The target is a putative nucleotidyltransferase from Bacteroidota.

Target sequence: MEIINIHTKTLERLCQKYSVKRMYVFGSVTTPLFTQESDLDFLIDFDDKLDFATYANNFFLLQEELSNLFHRKIDLITEKSLRNPYLIESINASKKMIYGSE

Starting nanobody, numbered sequentially along the chain: EVQLVESGGGLVQAGESLRLSCAASGSISSAYGVGWYRQPPGKQREGVAAILSDGLLLYAESVKGRFAISKANAKNTVYLQMNSLRPEDTAVYYCKVYQPGAAYWGQGTQVTVSS

Structure prediction before any mutation:
């Protein structure tokens, strides 16, 4: 989690810039198994009012900016993409909110 | 650099179907997303459908339930199945691939739907 906490202000700015309503981290970054070689897993939900072009563009640009910020592979997952109940339970068990509110 | 070539366009009557293909010259498995856009006569280019890297499918409201986007990573190909075509679907259709550091467009394929 320390790598996330170092960048809190930058992450808030990115979420505001790209209309992210909520952002979580999950997976290894929330555990002692996290290393400098680990991927970073983010779960996001965008503002409900984004049109197609803005939604797609913001997803692509946010993923690029996170990759540049952390210098590693970023797995960016939207809440709307989640359908497997076992995956949802696994993510919910480890996720930590870093921007936004329920 | 990735080159994209669309195919499958043509002239059809309203209510008919077409399937567009977009062949990529290189791997698209690491793309942030892939999509189809269209430019109707005298109008600006607009989004039609996209697949994001997390698997989320996006559709313009005007095509939901009629169009389906898919991809075959093994063939480096993106598809757009267009059912129940309407005259307002008449446009040049472009595929787009979002890669780290760059986005690429195809040259487009004409779709014309007569009433």
């Amino acid at each position: 989690m320390e790598i996330i906490n170092i960048h809190t202000k930058t992450l808030e700015r990115l979420c505001q810039k790209y209309s992210v309503k909520r952002m979580y981290v999950f997976g290894s970054v929330t555990t002692p198994l996290f290393t400098q070689e680990s991927d970073l897993d983010f779960l996001i939900d965008f503002d409900d009012k984004l049109d197609f072009a803005t939604y797609a563009n913001n997803f692509f640009l946010l993923q690029e900016e996170l990759s540049n910020l952390f210098h590693r592979k970023i797995d960016l997952i939207t809440e709307k993409s989640l359908r497997n109940p076992y995956l949802i339970e696994s993510i919910n068990a480890s996720k930590k909110m870093i921007y936004g509110s329920e | 650099e990735v080159q994209l070539v669309e195919s499958g366009g043509g002239l059809v009557q309203a209510g008919e179907s077409l399937r567009l293909s977009c062949a990529a010259s290189g791997s698209i498995s690491s793309a942030y997303g892939v999509g189809w856009y269209r430019q109707p006569p005298g109008k600006q280019r607009e989004g039609v459908a996209a697949i994001l890297s997390d698997g989320l499918l996006l559709y313009a409201e005007s095509v939901k339930g009629r169009f389906a986007i898919s991809k075959a990573n093994a063939k480096n190909t993106v598809y757009l199945q267009m059912n129940s075509l309407r005259p307002e679907d008449t446009a040049v259709y472009y595929c787009k691939v979002y890669q780290p550091g760059a986005a690429y467009w195809g040259q487009g394929t004409q779709v014309t739907v007569s009433s």

All structures here are predicted, and the effect of each edit is inferred from those predictions rather than measured.

## Round 1: P100I

The binder's Pro100, in CDR3, only grazes the target's Glu64. How does P100I compare with the parent sequence, meaning the best design so far?

It scores far below, so the parent stays. Ile100 makes no lasting target contact, and the binder's Tyr32 loses both its packing and its hydrogen bond with Glu64. Proline's rigid ring may hold the loop in a shape that supports these neighboring contacts.

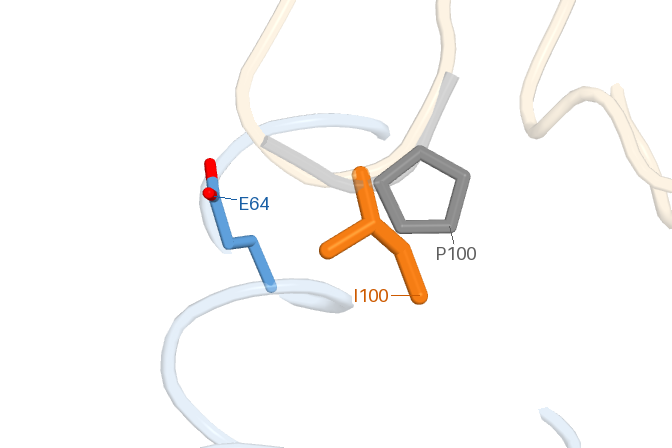
P100I near target Glu64, with the old side chain gray, the new one orange and target residues blue. Each close-up shows one of several predicted models, with close polar atoms joined by dashes; a bond that most other predictions lack is treated as absent in the text.

## Round 2: D54W

In CDR2, the binder's Asp54 lies against target Phe59, Ile77, Thr78 and Ser81, hydrogen bonding to Ser81 and to Thr78, including its backbone. What does D54W do?

The edit is predicted to weaken binding severely, and the complex can no longer be modelled reliably. Tryptophan probably needs more room, and it cannot accept hydrogen bonds as a carboxylate does.

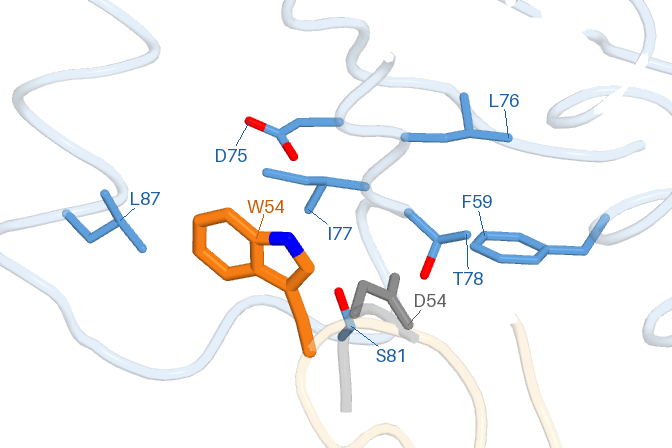
D54W with target residues including Phe59, Ile77, Thr78 and Ser81.

## Round 3: L58W+Y98W

The binder's Leu58, in CDR2, rests on target Phe52, Tyr55 and Ala56, while its Tyr98, in CDR3, meets target Phe60. How does L58W+Y98W fare?

The pair is computed to be highly unfavorable, with no dependable binding arrangement. Two bulky rings may crowd this aromatic surface, but either edit alone could be responsible.

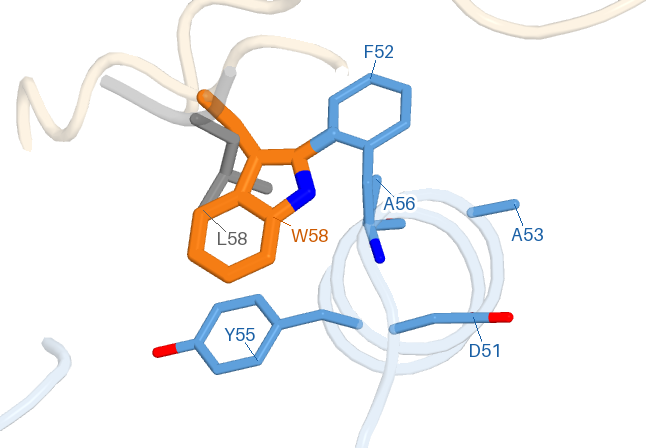
L58W with target Asp51, Phe52, Ala53, Tyr55 and Ala56.

## Round 4: L56P

The binder's Leu56, in CDR2, touches target Tyr55, Lys80 and Ser81. What follows from L56P?

Predicted binding is greatly reduced, and the nanobody's placement becomes uncertain. Proline restricts the backbone and lacks an amide hydrogen, so it may distort the turn that also carries Asp54.

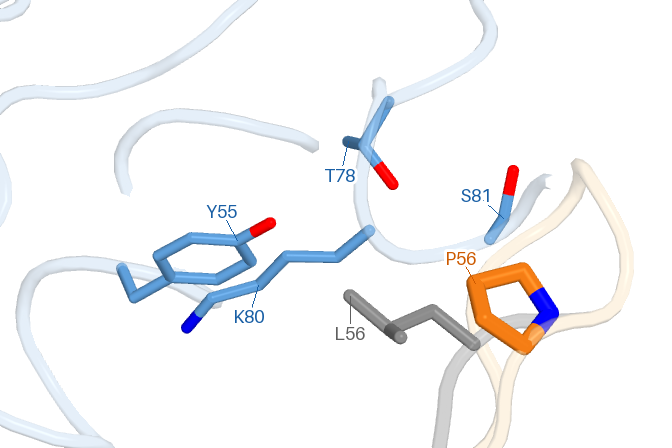
L56P with target Tyr55, Thr78, Lys80 and Ser81.

## Round 5: L56D

L56D places a negative charge where the binder's Leu56 meets target Tyr55, Lys80 and Ser81. What is the effect?

The variant scores below the parent sequence. Asp56 forms a salt bridge with Lys80, hydrogen bonds to Tyr55 and still touches Ser81, but packing on Tyr55 is lost, as is the binder's Asp54 packing on target Thr78. The new polar bonds probably do not repay the cost of shedding water and giving up hydrophobic contact.

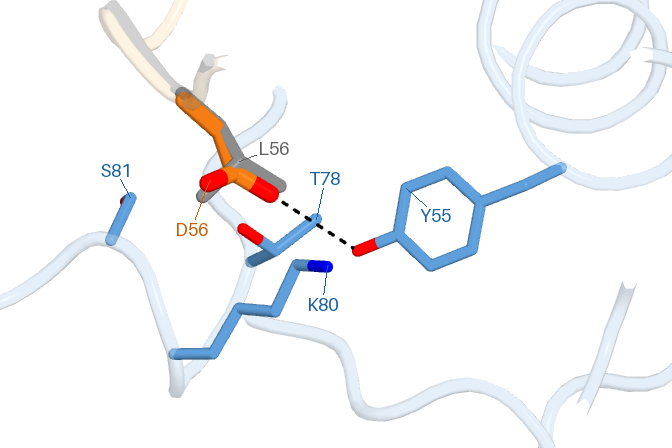
L56D with target Tyr55, Thr78, Lys80 and Ser81.

## Round 6: D54Y+L56Q

The binder's Asp54 hydrogen bonds to target Thr78 and Ser81, and its Leu56 sits against Tyr55, Lys80 and Ser81. How does D54Y+L56Q compare?

Together the edits are predicted to weaken binding sharply. Tyr54 touches only target Ile77. Gln56 moves into aspartate's former site, contacting Phe59 and Ile77 and hydrogen bonding to Thr78, Ser81 and the Leu76 and Thr78 backbone. The binder's Tyr32 loses its hydrogen bond to target Glu64. This suggests a shifted, poorer fit, though the edits' effects cannot be separated.

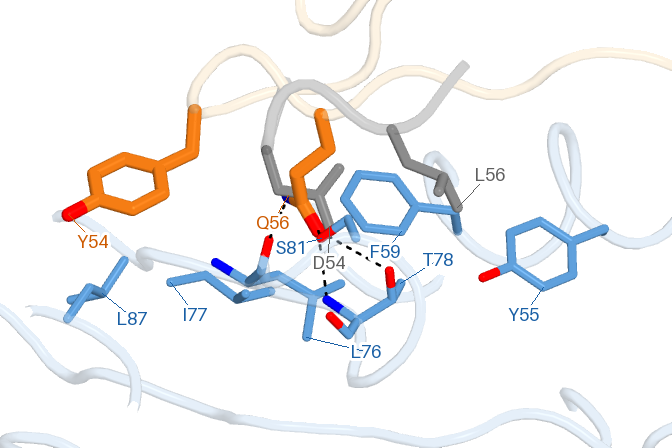
D54Y+L56Q with target residues including Phe59, Leu76, Ile77, Thr78 and Ser81.

## Round 7: S30D+Y98M

The binder's Ser30, in CDR1, has no consistent target contact, and its Tyr98 lies on target Phe60. What happens with S30D+Y98M?

Predicted binding is improved, and this variant becomes the parent sequence. Asp30 remains clear of the target, while Met98 keeps the Phe60 contact. A slimmer, flexible chain may fit that ring more easily, but the contacts show no difference and neither edit can be credited alone.

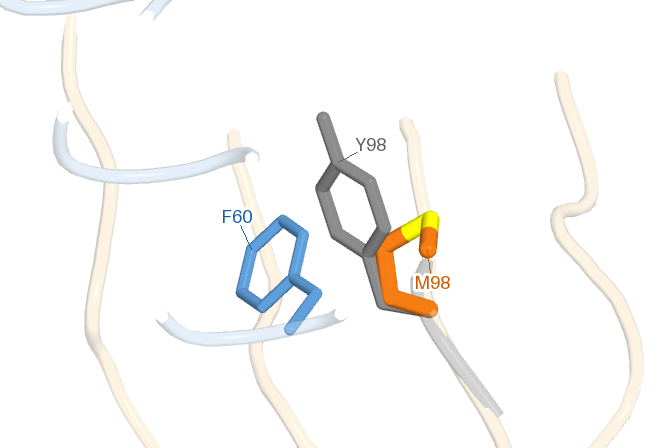
Y98M beside target Phe60.

## Round 8: D54T

D54T puts a small polar residue where the binder's Asp54 touches target Phe59 and Ile77 and hydrogen bonds to Thr78 and Ser81. How does it score?

It scores far below the parent sequence and yields no trustworthy model of the complex. Bulk alone therefore seems not to explain the losses at this position. Threonine, like tryptophan and tyrosine, lacks the carboxylate that probably anchors the loop.

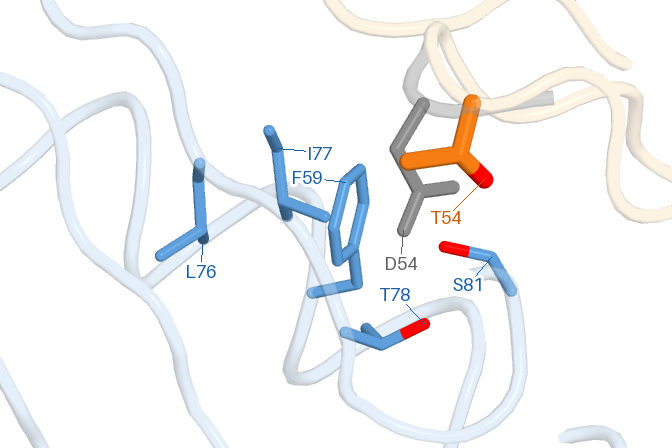
D54T with target Phe59, Leu76, Ile77, Thr78 and Ser81.

## Round 9: V34A

The binder's Val34, in CDR1, makes no persistent contact with the target. What comes of V34A?

Predicted binding is essentially unchanged, and valine is retained. Ala34 also stays off the target. The binder's framework Tyr37 loses its contact with target Phe52, apparently at little cost.

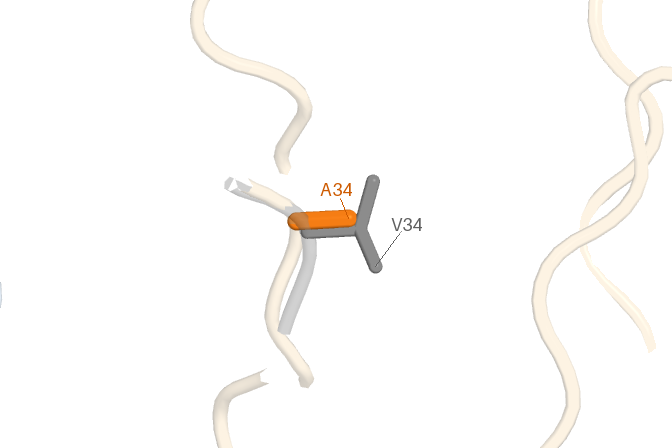
V34A, with no target residue close enough to be drawn.

## Round 10: M98Q

The binder's Met98 rests against target Phe60. What does the more polar side chain of M98Q do?

The edit is computed to be favorable and joins the parent sequence. Gln98 still lies on Phe60, so the contacts do not explain the gain. Glutamine has a similar reach, and its neutral amide might suit a partly exposed position.

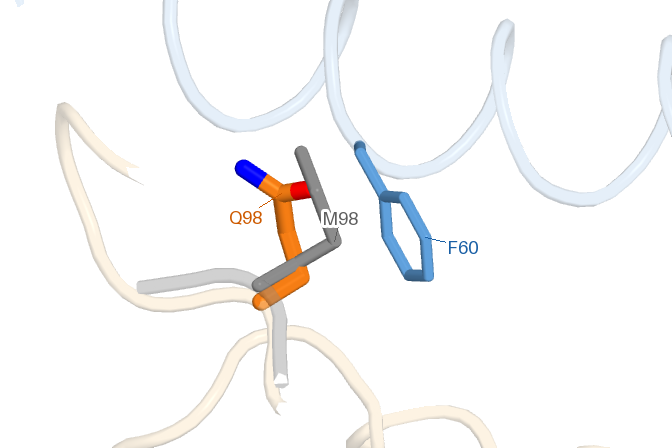
M98Q beside target Phe60.

## Round 11: Y32T+L58W

In CDR1, the binder's Tyr32 spans target Phe60, Gln63 and Glu64 and hydrogen bonds to Glu64. Its Leu58 touches target Phe52, Tyr55 and Ala56. How does Y32T+L58W fare?

Predicted binding is drastically reduced, and no convincing complex emerges. Threonine is probably too short to replace tyrosine's contacts, and tryptophan may crowd its site. L58W appears in this loss and that of round 3, but never alone, so its share is unknown.

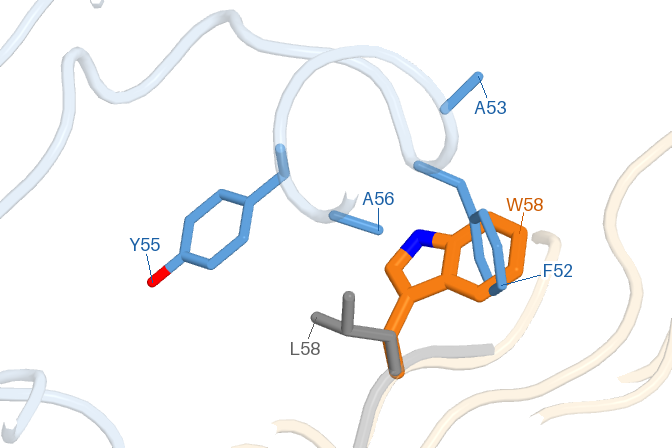
L58W, with the variant laid onto the earlier design's pose, beside target Phe52, Ala53, Tyr55 and Ala56.

## Round 12: P100L

The binder's Pro100 just brushes target Glu64. What is the effect of P100L?

It is predicted to weaken binding. Leu100 does pack against Glu64, but the binder's Tyr32 and Gly101 backbone both lose their hydrogen bonds to that residue. Isoleucine also costs the Tyr32 bond, supporting the idea that proline contributes through loop shape.

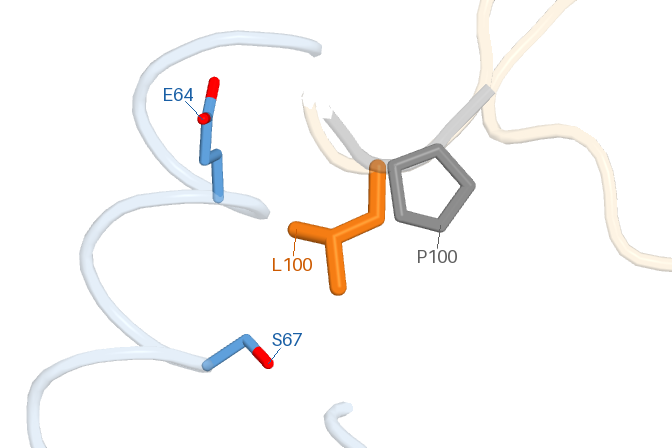
P100L with target Glu64 and Ser67.

## Round 13: S53Y

The binder's Ser53, in CDR2, hydrogen bonds to target Gln63. How does S53Y compare with the parent sequence?

It scores below. Tyr53 lies against target Phe59 and Gln63 and reaches Asp75 with a hydrogen bond, but the original bond to Gln63 is gone. The compact serine may suit this turn better, despite touching less of the target.

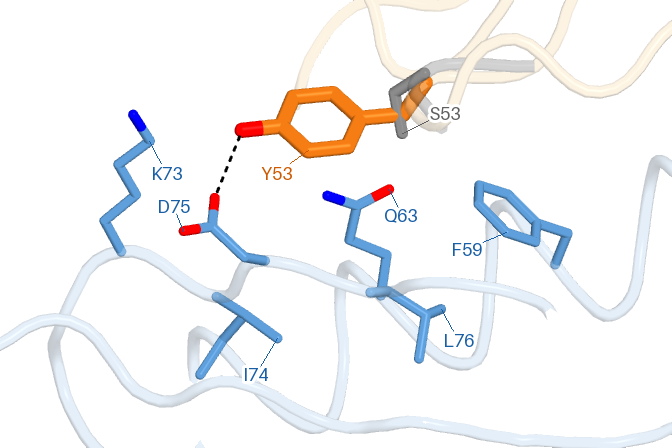
S53Y with target residues including Phe59, Gln63 and Asp75.

## Round 14: L52F

The binder's Leu52, in CDR2, sits among target Tyr55, Phe59 and Phe60. What does L52F do?

The edit is predicted to strengthen binding and is carried forward. The binder's new Phe52 keeps those contacts and adds target Ala56, while its Leu58 gives up Ala56 and its Asp54 stops packing on Thr78. A phenyl ring probably fills this aromatic hollow more completely than leucine.

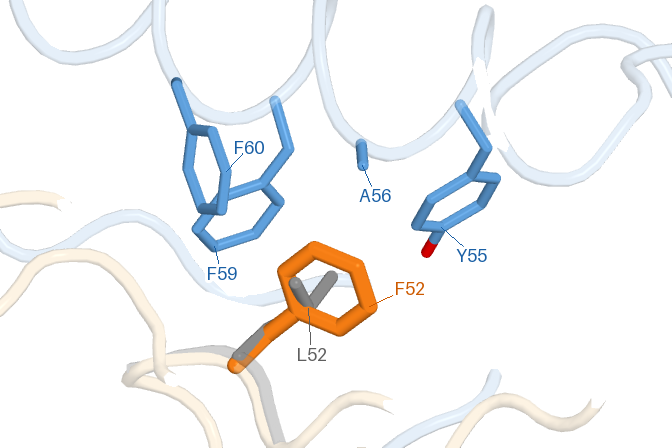
L52F with target Tyr55, Ala56, Phe59 and Phe60.

## Round 15: Q98E

The binder's Gln98 lies on target Phe60. Q98E keeps nearly the same shape and adds a negative charge, so what happens?

The change is computed to be unfavorable, and glutamine stays. Glu98 still touches Phe60, so contacts alone do not account for the loss. A carboxylate is probably more costly than a neutral amide to hold against a nonpolar ring.

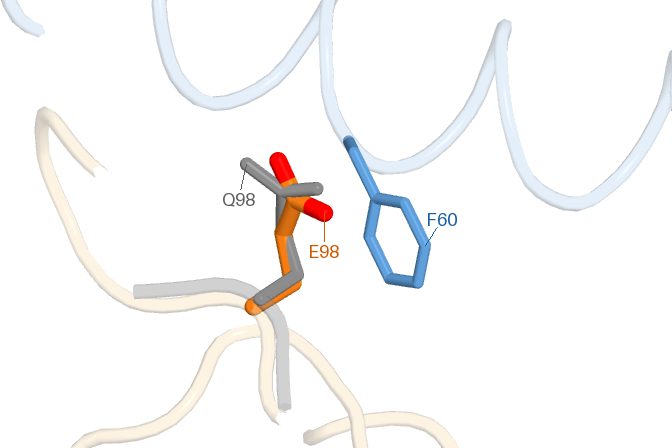
Q98E beside target Phe60.

## Round 16: L56F

What does L56F do where the binder's Leu56 contacts target Tyr55, Lys80 and Ser81?

It scores about level with the parent sequence, which keeps leucine. Phe56 retains Tyr55 and Lys80 but not Ser81. Together with the aspartate and proline results, this suggests that the position favors a sizable hydrophobic side chain that leaves the backbone free.

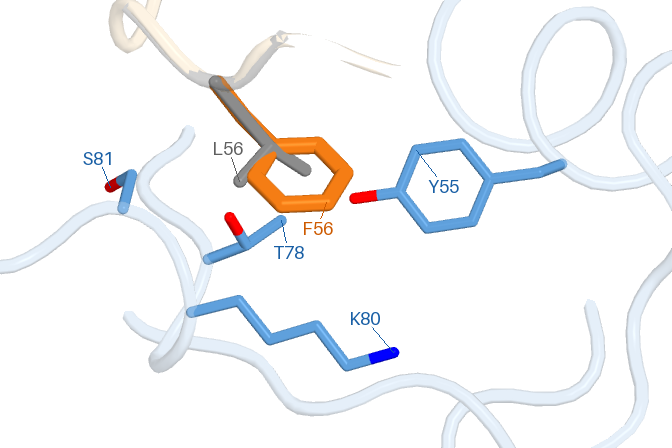
L56F with target Tyr55, Thr78, Lys80 and Ser81.

## Round 17: F52W

The binder's Phe52 nestles against target Tyr55, Ala56, Phe59 and Phe60. How does F52W fare?

It is computed to be strongly unfavorable, leaving the binding arrangement unresolved, and is not kept. The hollow seems to have room for more than leucine, but not for tryptophan's double ring.

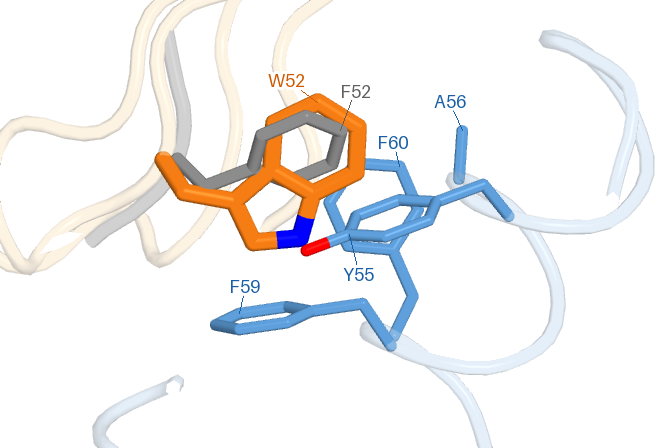
F52W, with the variant laid onto the earlier design's pose, beside target Tyr55, Ala56, Phe59 and Phe60.

## The resulting design

The best design carries S30D+L52F+Y98Q. It scores far above the starting nanobody, and its interface is predicted with confidence.

Final sequence: EVQLVESGGGLVQAGESLRLSCAASGSISDAYGVGWYRQPPGKQREGVAAIFSDGLLLYAESVKGRFAISKANAKNTVYLQMNSLRPEDTAVYYCKVQQPGAAYWGQGTQVTVSS

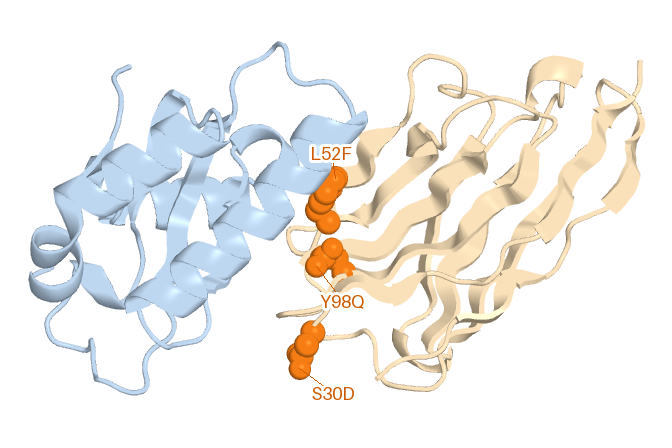
The whole final complex, with the target pale blue, the binder pale orange and side chains that differ from the start as orange spheres.

## What this target wants from a binder

The predictions favor closely sized hydrophobic residues against the target's helical face of Phe52, Tyr55, Ala56, Phe59 and Phe60. On the binder, that means phenylalanine at 52 and leucine or phenylalanine at 56. Leu58, Ala50 and Tyr37 complete the patch, though none is varied alone. At binder position 98, beside target Phe60, neutral glutamine is favored over methionine and glutamate.

Around this patch, the predictions favor keeping the polar anchors: the binder's Asp54 for target Thr78 and Ser81, its Ser53 for Gln63, and its Tyr32 and Gly101 backbone for Glu64, probably supported by Pro100.

They disfavor replacing Asp54 or Pro100, and placing tryptophan at binder position 52, tyrosine at 53, proline or aspartate at 56, or glutamate at 98. Tryptophan at 58 or 98 is suspect on the evidence of paired edits only. A new salt bridge or extra contact is not enough to improve predicted binding here when it displaces existing packing or hydrogen bonds.